The target is a bacterial glutaredoxin family protein.

Target sequence: MPEVTVYTTSTCPWCSKLKSFLKEEGISFTEVNVGEDPEAARRMVKLTGQRSVPVTTIDEQIIIGYDPDGIRAALADVEAGES

Starting antibody Fv, with heavy and light chains each numbered sequentially: VH: QVQLPESGPRLVKPSETLSLTCSVSGESISGNNNYFTWIRQHPGKGLEWIGNIEASGGTEYSPSLKTRLTISIDTSKNQFYLRLNSATAADTAVYYCARYQLLRIKKYSSTLAIAVWGQGTTVTVSS VL: DIVMTQSPLSLPVTPGEPASISCRSSQSLRFIKGSNLLDWYLQKPGQSPQLLIYLASNRLSGVPDRFSGSGSGTYFTLKISRVEAEDVGVYYCMQGFGLPYTFGQGTKVEIK

Co-folded model of the target and the binder:
Amino acid sequence: MPEVTVYTTSTCPWCSKLKSFLKEEGISFTEVNVGEDPEAARRMVKLTGQRSVPVTTIDEQIIIGYDPDGIRAALADVEAGES
Amino acid sequence: QVQLPESGPRLVKPSETLSLTCSVSGESISGNNNYFTWIRQHPGKGLEWIGNIEASGGTEYSPSLKTRLTISIDTSKNQFYLRLNSATAADTAVYYCARYQLLRIKKYSSTLAIAVWGQGTTVTVSS
Amino acid sequence: DIVMTQSPLSLPVTPGEPASISCRSSQSLRFIKGSNLLDWYLQKPGQSPQLLIYLASNRLSGVPDRFSGSGSGTYFTLKISRVEAEDVGVYYCMQGFGLPYTFGQGTKVEIK
Repeated sequence: MPEVTVYTTSTCPWCSKLKSFLKEEGISFTEVNVGEDPEAARRMVKLTGQRSVPVTTIDEQIIIGYDPDGIRAALADVEAGES
Repeated sequence: QVQLPESGPRLVKPSETLSLTCSVSGESISGNNNYFTWIRQHPGKGLEWIGNIEASGGTEYSPSLKTRLTISIDTSKNQFYLRLNSATAADTAVYYCARYQLLRIKKYSSTLAIAVWGQGTTVTVSS
Repeated sequence: DIVMTQSPLSLPVTPGEPASISCRSSQSLRFIKGSNLLDWYLQKPGQSPQLLIYLASNRLSGVPDRFSGSGSGTYFTLKISRVEAEDVGVYYCMQGFGLPYTFGQGTKVEIK
């Protein structure tokens, strides 16, 4: 099973839209609110070089912003066993 | 080619402020993914991370130094700065300024890693 | 603080032979699947540190392929398959997982 994590803040409209997309697609995910967790925010910046949310990670893959097509592509790559 | 020469007084008296400048050349320090750091190396010892600053002015400080430490940036001069108040002999070290680079790998993984270093400047805290 | 412990601290080597350096962290450095926030540096005599390996196993462009990094979680290894004279210096691991970001004590590699 792929590990899906979404980095969000409480005041992020695009984060709410992203979570709704994931739920509608039946994709299980862990949410990390970086507005409430400074260490998680720092680690997100270590991987992305920027502070903007939403950020979705699918295993090693990083999808910045609201990008349903990128998320679908990343999930397809993991299910195919491609790296 | 990016270079990061450090400058500032080499001798600091105890209780005074240690102040250093990193002058960045070969690129603008403005922009996304531009993240900078100060690292020091005590005589005959290993490396110690001091703190980070990003172009927007956001900082992260080593907790042990935080109460004495200010790192700042002036994008118009392409410089960033280290200020360490109330210097003691324990602050004697070689000080490096350095730049993070976002380094990617083939699985879309990445990290900010300290990829460009200045040559270092020795600061001695002594009466 | 996350303590980074290197072994050995001193490593005399004969040119052409392999070398291995370990780095152990006091807590896991894994952030996401396949990504451990651990980097390796070399400081050659009289020089500034230089990055060799990032995210435990990725060689920086220009670093010779005789260098390889591996490991995950709390235990990491840097290997040099055939040591050359230019490889002498002090090797450091550094964790980027939690503040303060910390380095190991260093491993001094020298030709015997």

All structures and binding outcomes here are computed predictions, and none has been measured in an experiment.

## Mutant 1

How does heavy G58->S / Y108->R compare with the starting design?

Result: It outperforms the start in silico and becomes the template, the design that receives further changes. In CDR-H3, R108 hydrogen-bonds to target Q61, where tyrosine only packed. Heavy S58 grazes target R51, and heavy K106 gains a salt bridge to target E60. These polar contacts may explain the gain, though neither change is tested alone.

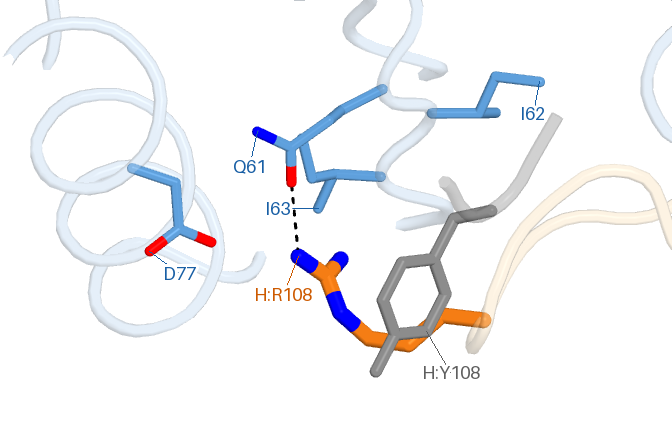
Heavy Y108->R near target Q61, I62, I63 and D77, with the old binder laid onto the new pose, the old side chain gray, the new one orange and target residues blue. Only one of the repeated predictions is pictured each time, with dashes for its possible hydrogen bonds; only those that persist from model to model count as bonds in the text.

## Mutant 2

What follows from heavy S58->L / light F31->H?

Result: This is expected to be a much weaker binder, so the template stays. The antibody adopts a different pose. In CDR-L1, F31 lay against target Y7, R43, M44 and L47, whereas histidine meets K46 and G49. Heavy L58 settles on target S52 and V53. Losing the phenyl ring may remove an anchor, but the larger leucine could also shift the pose.

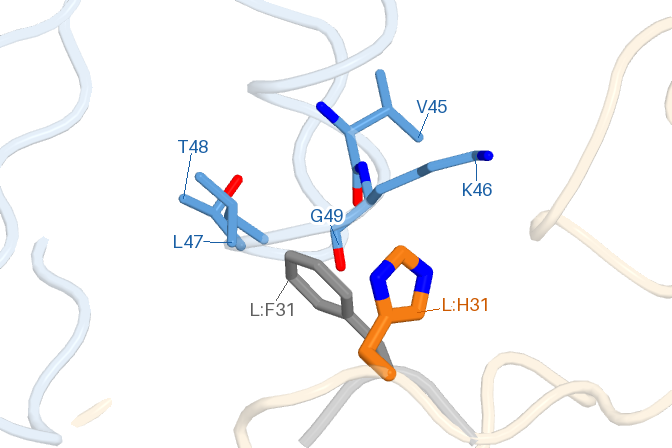
Light F31->H near target K46, L47 and G49, with the old binder laid onto the new pose.

## Mutant 3

How does light I32->L / G98->H fare?

Result: It is superior by the score and becomes the template. L32 keeps isoleucine's contacts with target L47, T57 and E60. In CDR-L3, H98 packs and hydrogen-bonds with target E39, which glycine hardly reached, and light L99 adds a backbone hydrogen bond there. Giving this carboxylate polar partners plausibly contributes.

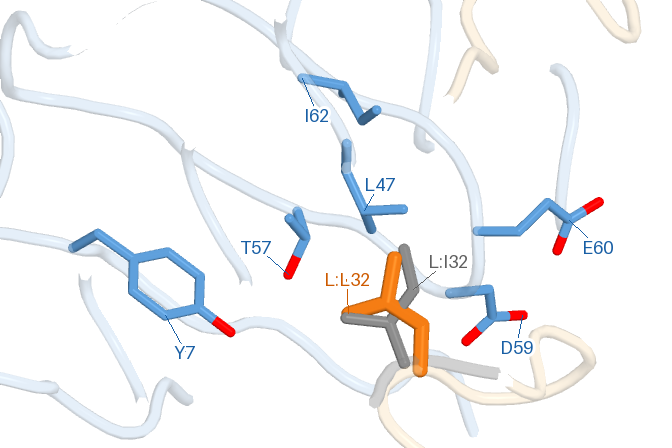
Light I32->L among target L47, T57 and E60.

## Mutant 4

What does light F31->W / D39->E do?

Result: The pair is expected to hurt and is dropped. Light E39 preserves the salt bridge to target K46. W31 keeps the ring's contacts, reaches target A40 and hydrogen-bonds to target Y7. However, light L37 and L55 lose their packing on target R43 and L47, respectively, so the larger side chains may displace their neighbors.

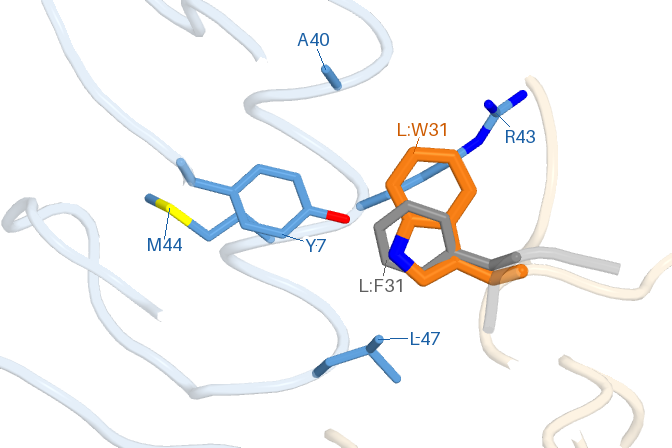
Light F31->W beside target Y7, A40, R43 and L47.

## Mutant 5

What about heavy R108->Y / L112->V with light L32->I?

Result: The mutant underperforms badly in silico, and the template stands. Heavy R108 bonded to target Q61, D77 and the I62 backbone, while tyrosine merely brushes I62. The shorter heavy V112 keeps its hydrogen bonds to target K46 but loses V45. Light I32 packs as leucine did, which suggests that the trouble lies in CDR-H3.

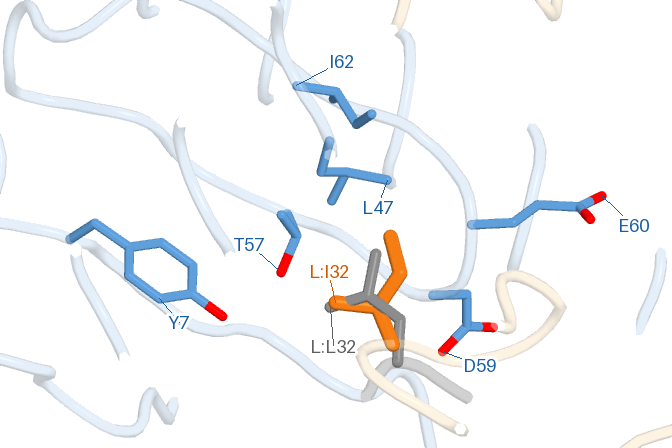
Light L32->I near target L47, T57 and E60.

## Mutant 6

Where does light L55->V / L99->R lead?

Result: It is inferior by the score and is set aside. In CDR-L2, valine no longer reaches target L47. Light R99 forms a salt bridge with target E39, but also brings positive charge close to target R42, where leucine packed without repulsion. Either cost could outweigh the new bridge.

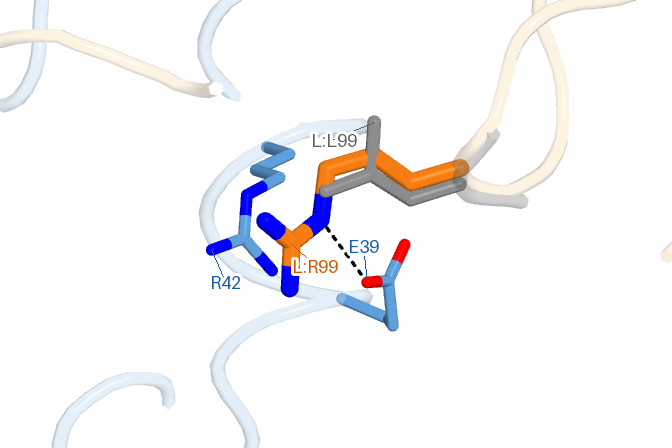
Light L99->R beside target E39 and R42.

## Mutant 7

How does heavy E60->D / R108->Y compare with the template?

Result: A weaker binder is expected, so neither change is kept. In CDR-H2, the shorter D60 still pairs with target R42. Heavy Y108 retains Q61 packing and the I62 backbone bond on the target, but loses the Q61 hydrogen bond. Heavy positions 107 and 108 both lose salt bridges to target D77, a possible cause in this template.

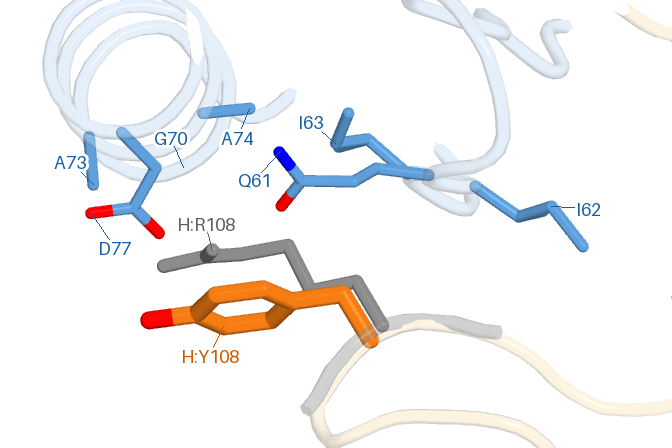
Heavy R108->Y near target Q61, I62 and D77.

## Mutant 8

What happens with heavy T111->Y and light F31->Y / L32->K?

Result: The combination is predicted to be very damaging and is discarded. Heavy Y111 replaces a hydrogen bond to the target K46 backbone with packing. Light Y31 hydrogen-bonds to target Y7, while light K32 leaves target L47, T57 and E60 for E3 and T5. A charged side chain probably suits the hydrophobic L47 surface poorly.

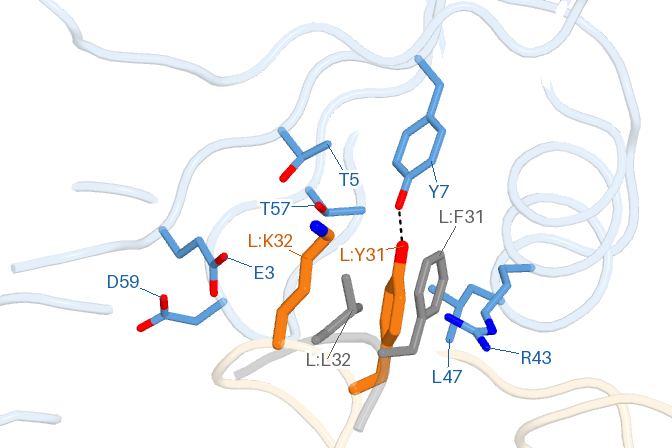
Light F31->Y / L32->K near target E3, T5, Y7, R43 and L47.

## Mutant 9

And light F31->D / L32->A?

Result: This is far inferior by the score, leaving the template in place. D31 gains a hydrogen bond to target Y7 and a salt bridge to target R43. A32 abandons leucine's site and only skims target T5, T30 and V32, while light K33 and S35 move onto target L47. Polar bonds apparently cannot replace the hydrophobic bulk of this pair.

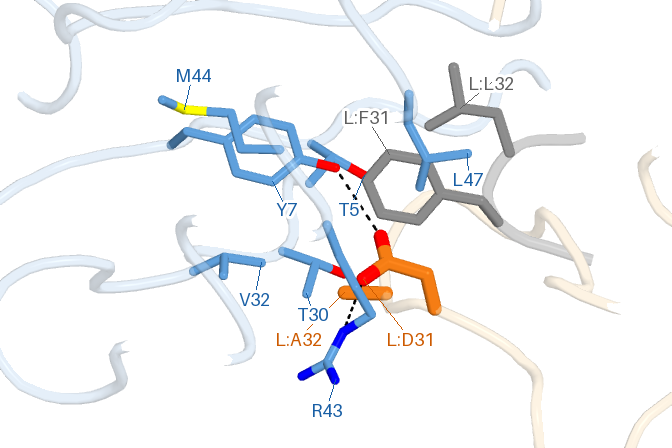
Light F31->D / L32->A near target T5, Y7, R43 and L47.

## Mutant 10

What comes of heavy S109->V with light G34->R / S35->I?

Result: These changes are predicted to be advantageous and form the new template. Light G34 had no stable contact, but arginine forms salt bridges with target D59 and E60. Light I35 packs against target L47 and E60, where serine only grazed E60. Heavy V109 trades a hydrogen bond to the target E60 backbone for packing across E60 and Q61. Complementary charge and added nonpolar contact may both help.

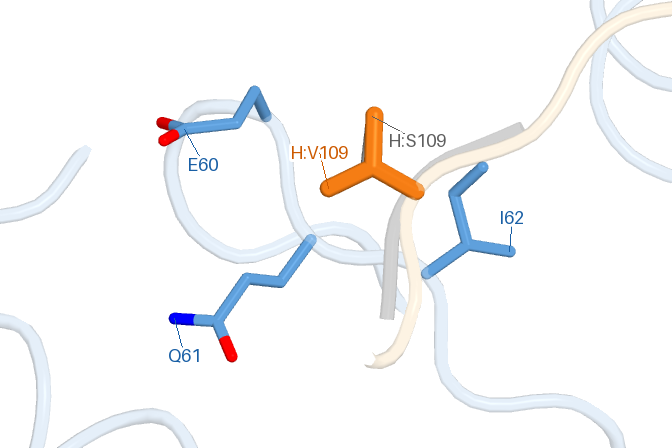
Heavy S109->V beside target E60, Q61 and I62.

## Mutant 11

How does heavy N33->G / E60->D / R108->Y perform?

Result: It is predicted to be tolerated, with no clear gain, so the template stays. Position 33 is marginal either way, and heavy D60 still pairs with target R42. Heavy Y108 matches arginine's packing on target Q61 and I63 and its backbone bond to I62. Arginine lacks the D77 bridge in this template, which may explain why the outcome differs from mutant 7.

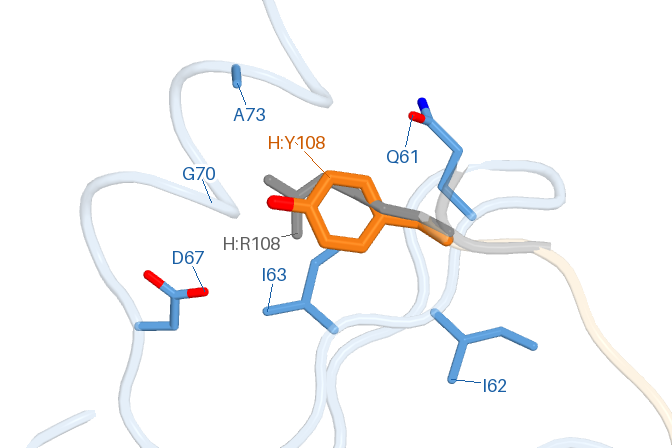
Heavy R108->Y near target Q61, I62 and I63.

## Mutant 12

What is the effect of light L37->Q / G96->W?

Result: It underperforms in silico and is not retained. Q37 keeps target R43 but loses K46. W96 packs on target K46 and L47, where glycine made little contact. Several heavy residues gain contact with K46, yet heavy T111 loses its backbone-directed bond there and heavy L112 leaves target V45. The large ring may crowd an already fitted region.

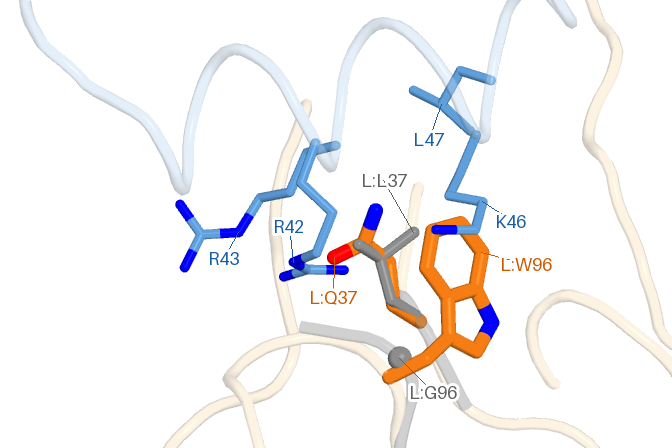
Light L37->Q / G96->W around target R42, R43, K46 and L47.

## Mutant 13

What does heavy N33->G / R108->Y / S110->F bring?

Result: It is expected to hurt greatly, and the template is unchanged. Heavy F110 packs against target L47, T48 and I64 but forfeits serine's hydrogen bond to the L47 backbone. The other changes appeared without clear harm in mutant 11, so position 110 is the likely cause, and a small polar residue seems preferable there.

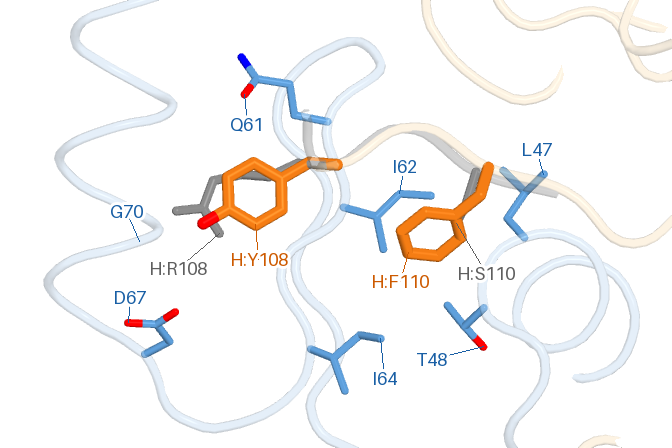
Heavy R108->Y / S110->F near target L47, T48, Q61, I62 and I64.

## Mutant 14

How does heavy Y35->I / E54->Y with light L32->I turn out?

Result: It is about level by the score and is not adopted. Heavy I35 loses most of tyrosine's contact with target V45 and G49. Heavy Y54 packs on target R51 without the salt bridge, and heavy E60 loses its bridge to target R42. Light I32 adds contact with target E60. The contacts do not explain why these losses cost so little.

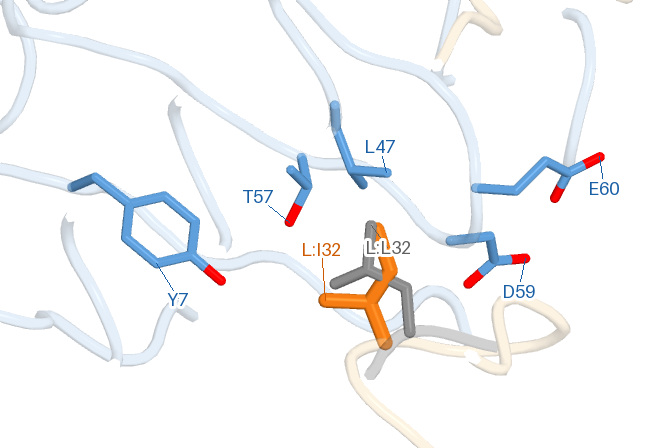
Light L32->I beside target L47, T57 and E60.

## Mutant 15

What about heavy N33->G with light R30->E / L32->I?

Result: Predicted binding is essentially unchanged, and the template is kept. Light E30 gives up arginine's salt bridge to target E3, suggesting that this bridge is dispensable. Heavy G33 still skims target G49, and light I32 again covers target L47, T57 and E60.

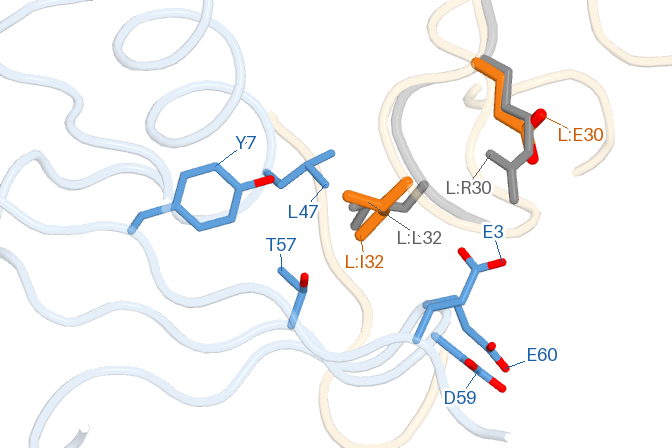
Light R30->E / L32->I near target E3, L47, T57 and E60.

## The resulting design

Mutant 10 is the best overall and far outperforms the start in silico, with a confidently modelled interface. It carries heavy G58->S / Y108->R / S109->V and light I32->L / G34->R / S35->I / G98->H.

Final sequence: VH: QVQLPESGPRLVKPSETLSLTCSVSGESISGNNNYFTWIRQHPGKGLEWIGNIEASGSTEYSPSLKTRLTISIDTSKNQFYLRLNSATAADTAVYYCARYQLLRIKKRVSTLAIAVWGQGTTVTVSS VL: DIVMTQSPLSLPVTPGEPASISCRSSQSLRFLKRINLLDWYLQKPGQSPQLLIYLASNRLSGVPDRFSGSGSGTYFTLKISRVEAEDVGVYYCMQGFHLPYTFGQGTKVEIK

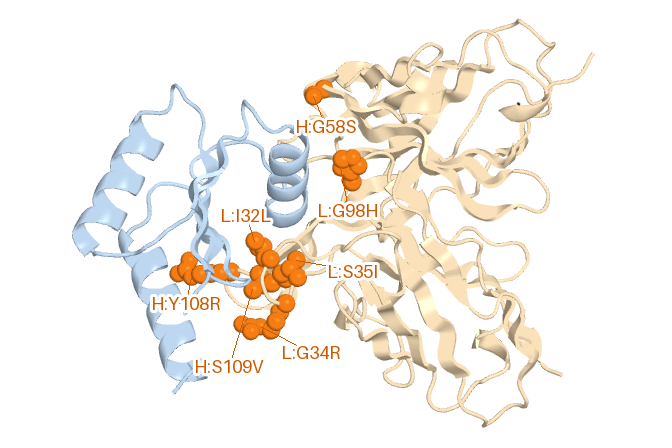
The final complex, with the target pale blue, the binder pale orange and side chains that differ from the start as orange spheres.

## What the target wants

The predictions favor hydrophobic cover around target L47 and the helix that carries it: phenylalanine at light 31, leucine or isoleucine at light 32, isoleucine at light 35, and leucine at light 37 and heavy 112. Small hydroxyl side chains at heavy 110 and 111 suit the backbone of target L47 and K46.

Around this core, they favor positive residues facing target D59 and E60 (light K33 and R34, heavy K106), and a hydrogen-bonding partner such as light H98 for target E39. Heavy V109 packs on target Q61, and either arginine or tyrosine at heavy 108 can maintain the backbone bond to target I62 in the final template. The salt bridges to target E3, R42 and R51 appear less essential.

The predictions argue against replacing light F31, putting a charged or tiny residue at light 32, adding large rings at heavy 110, heavy 111 or light 96, and placing positive charge beside target R42. Because every mutant combines changes, these preferences for individual positions remain inferences.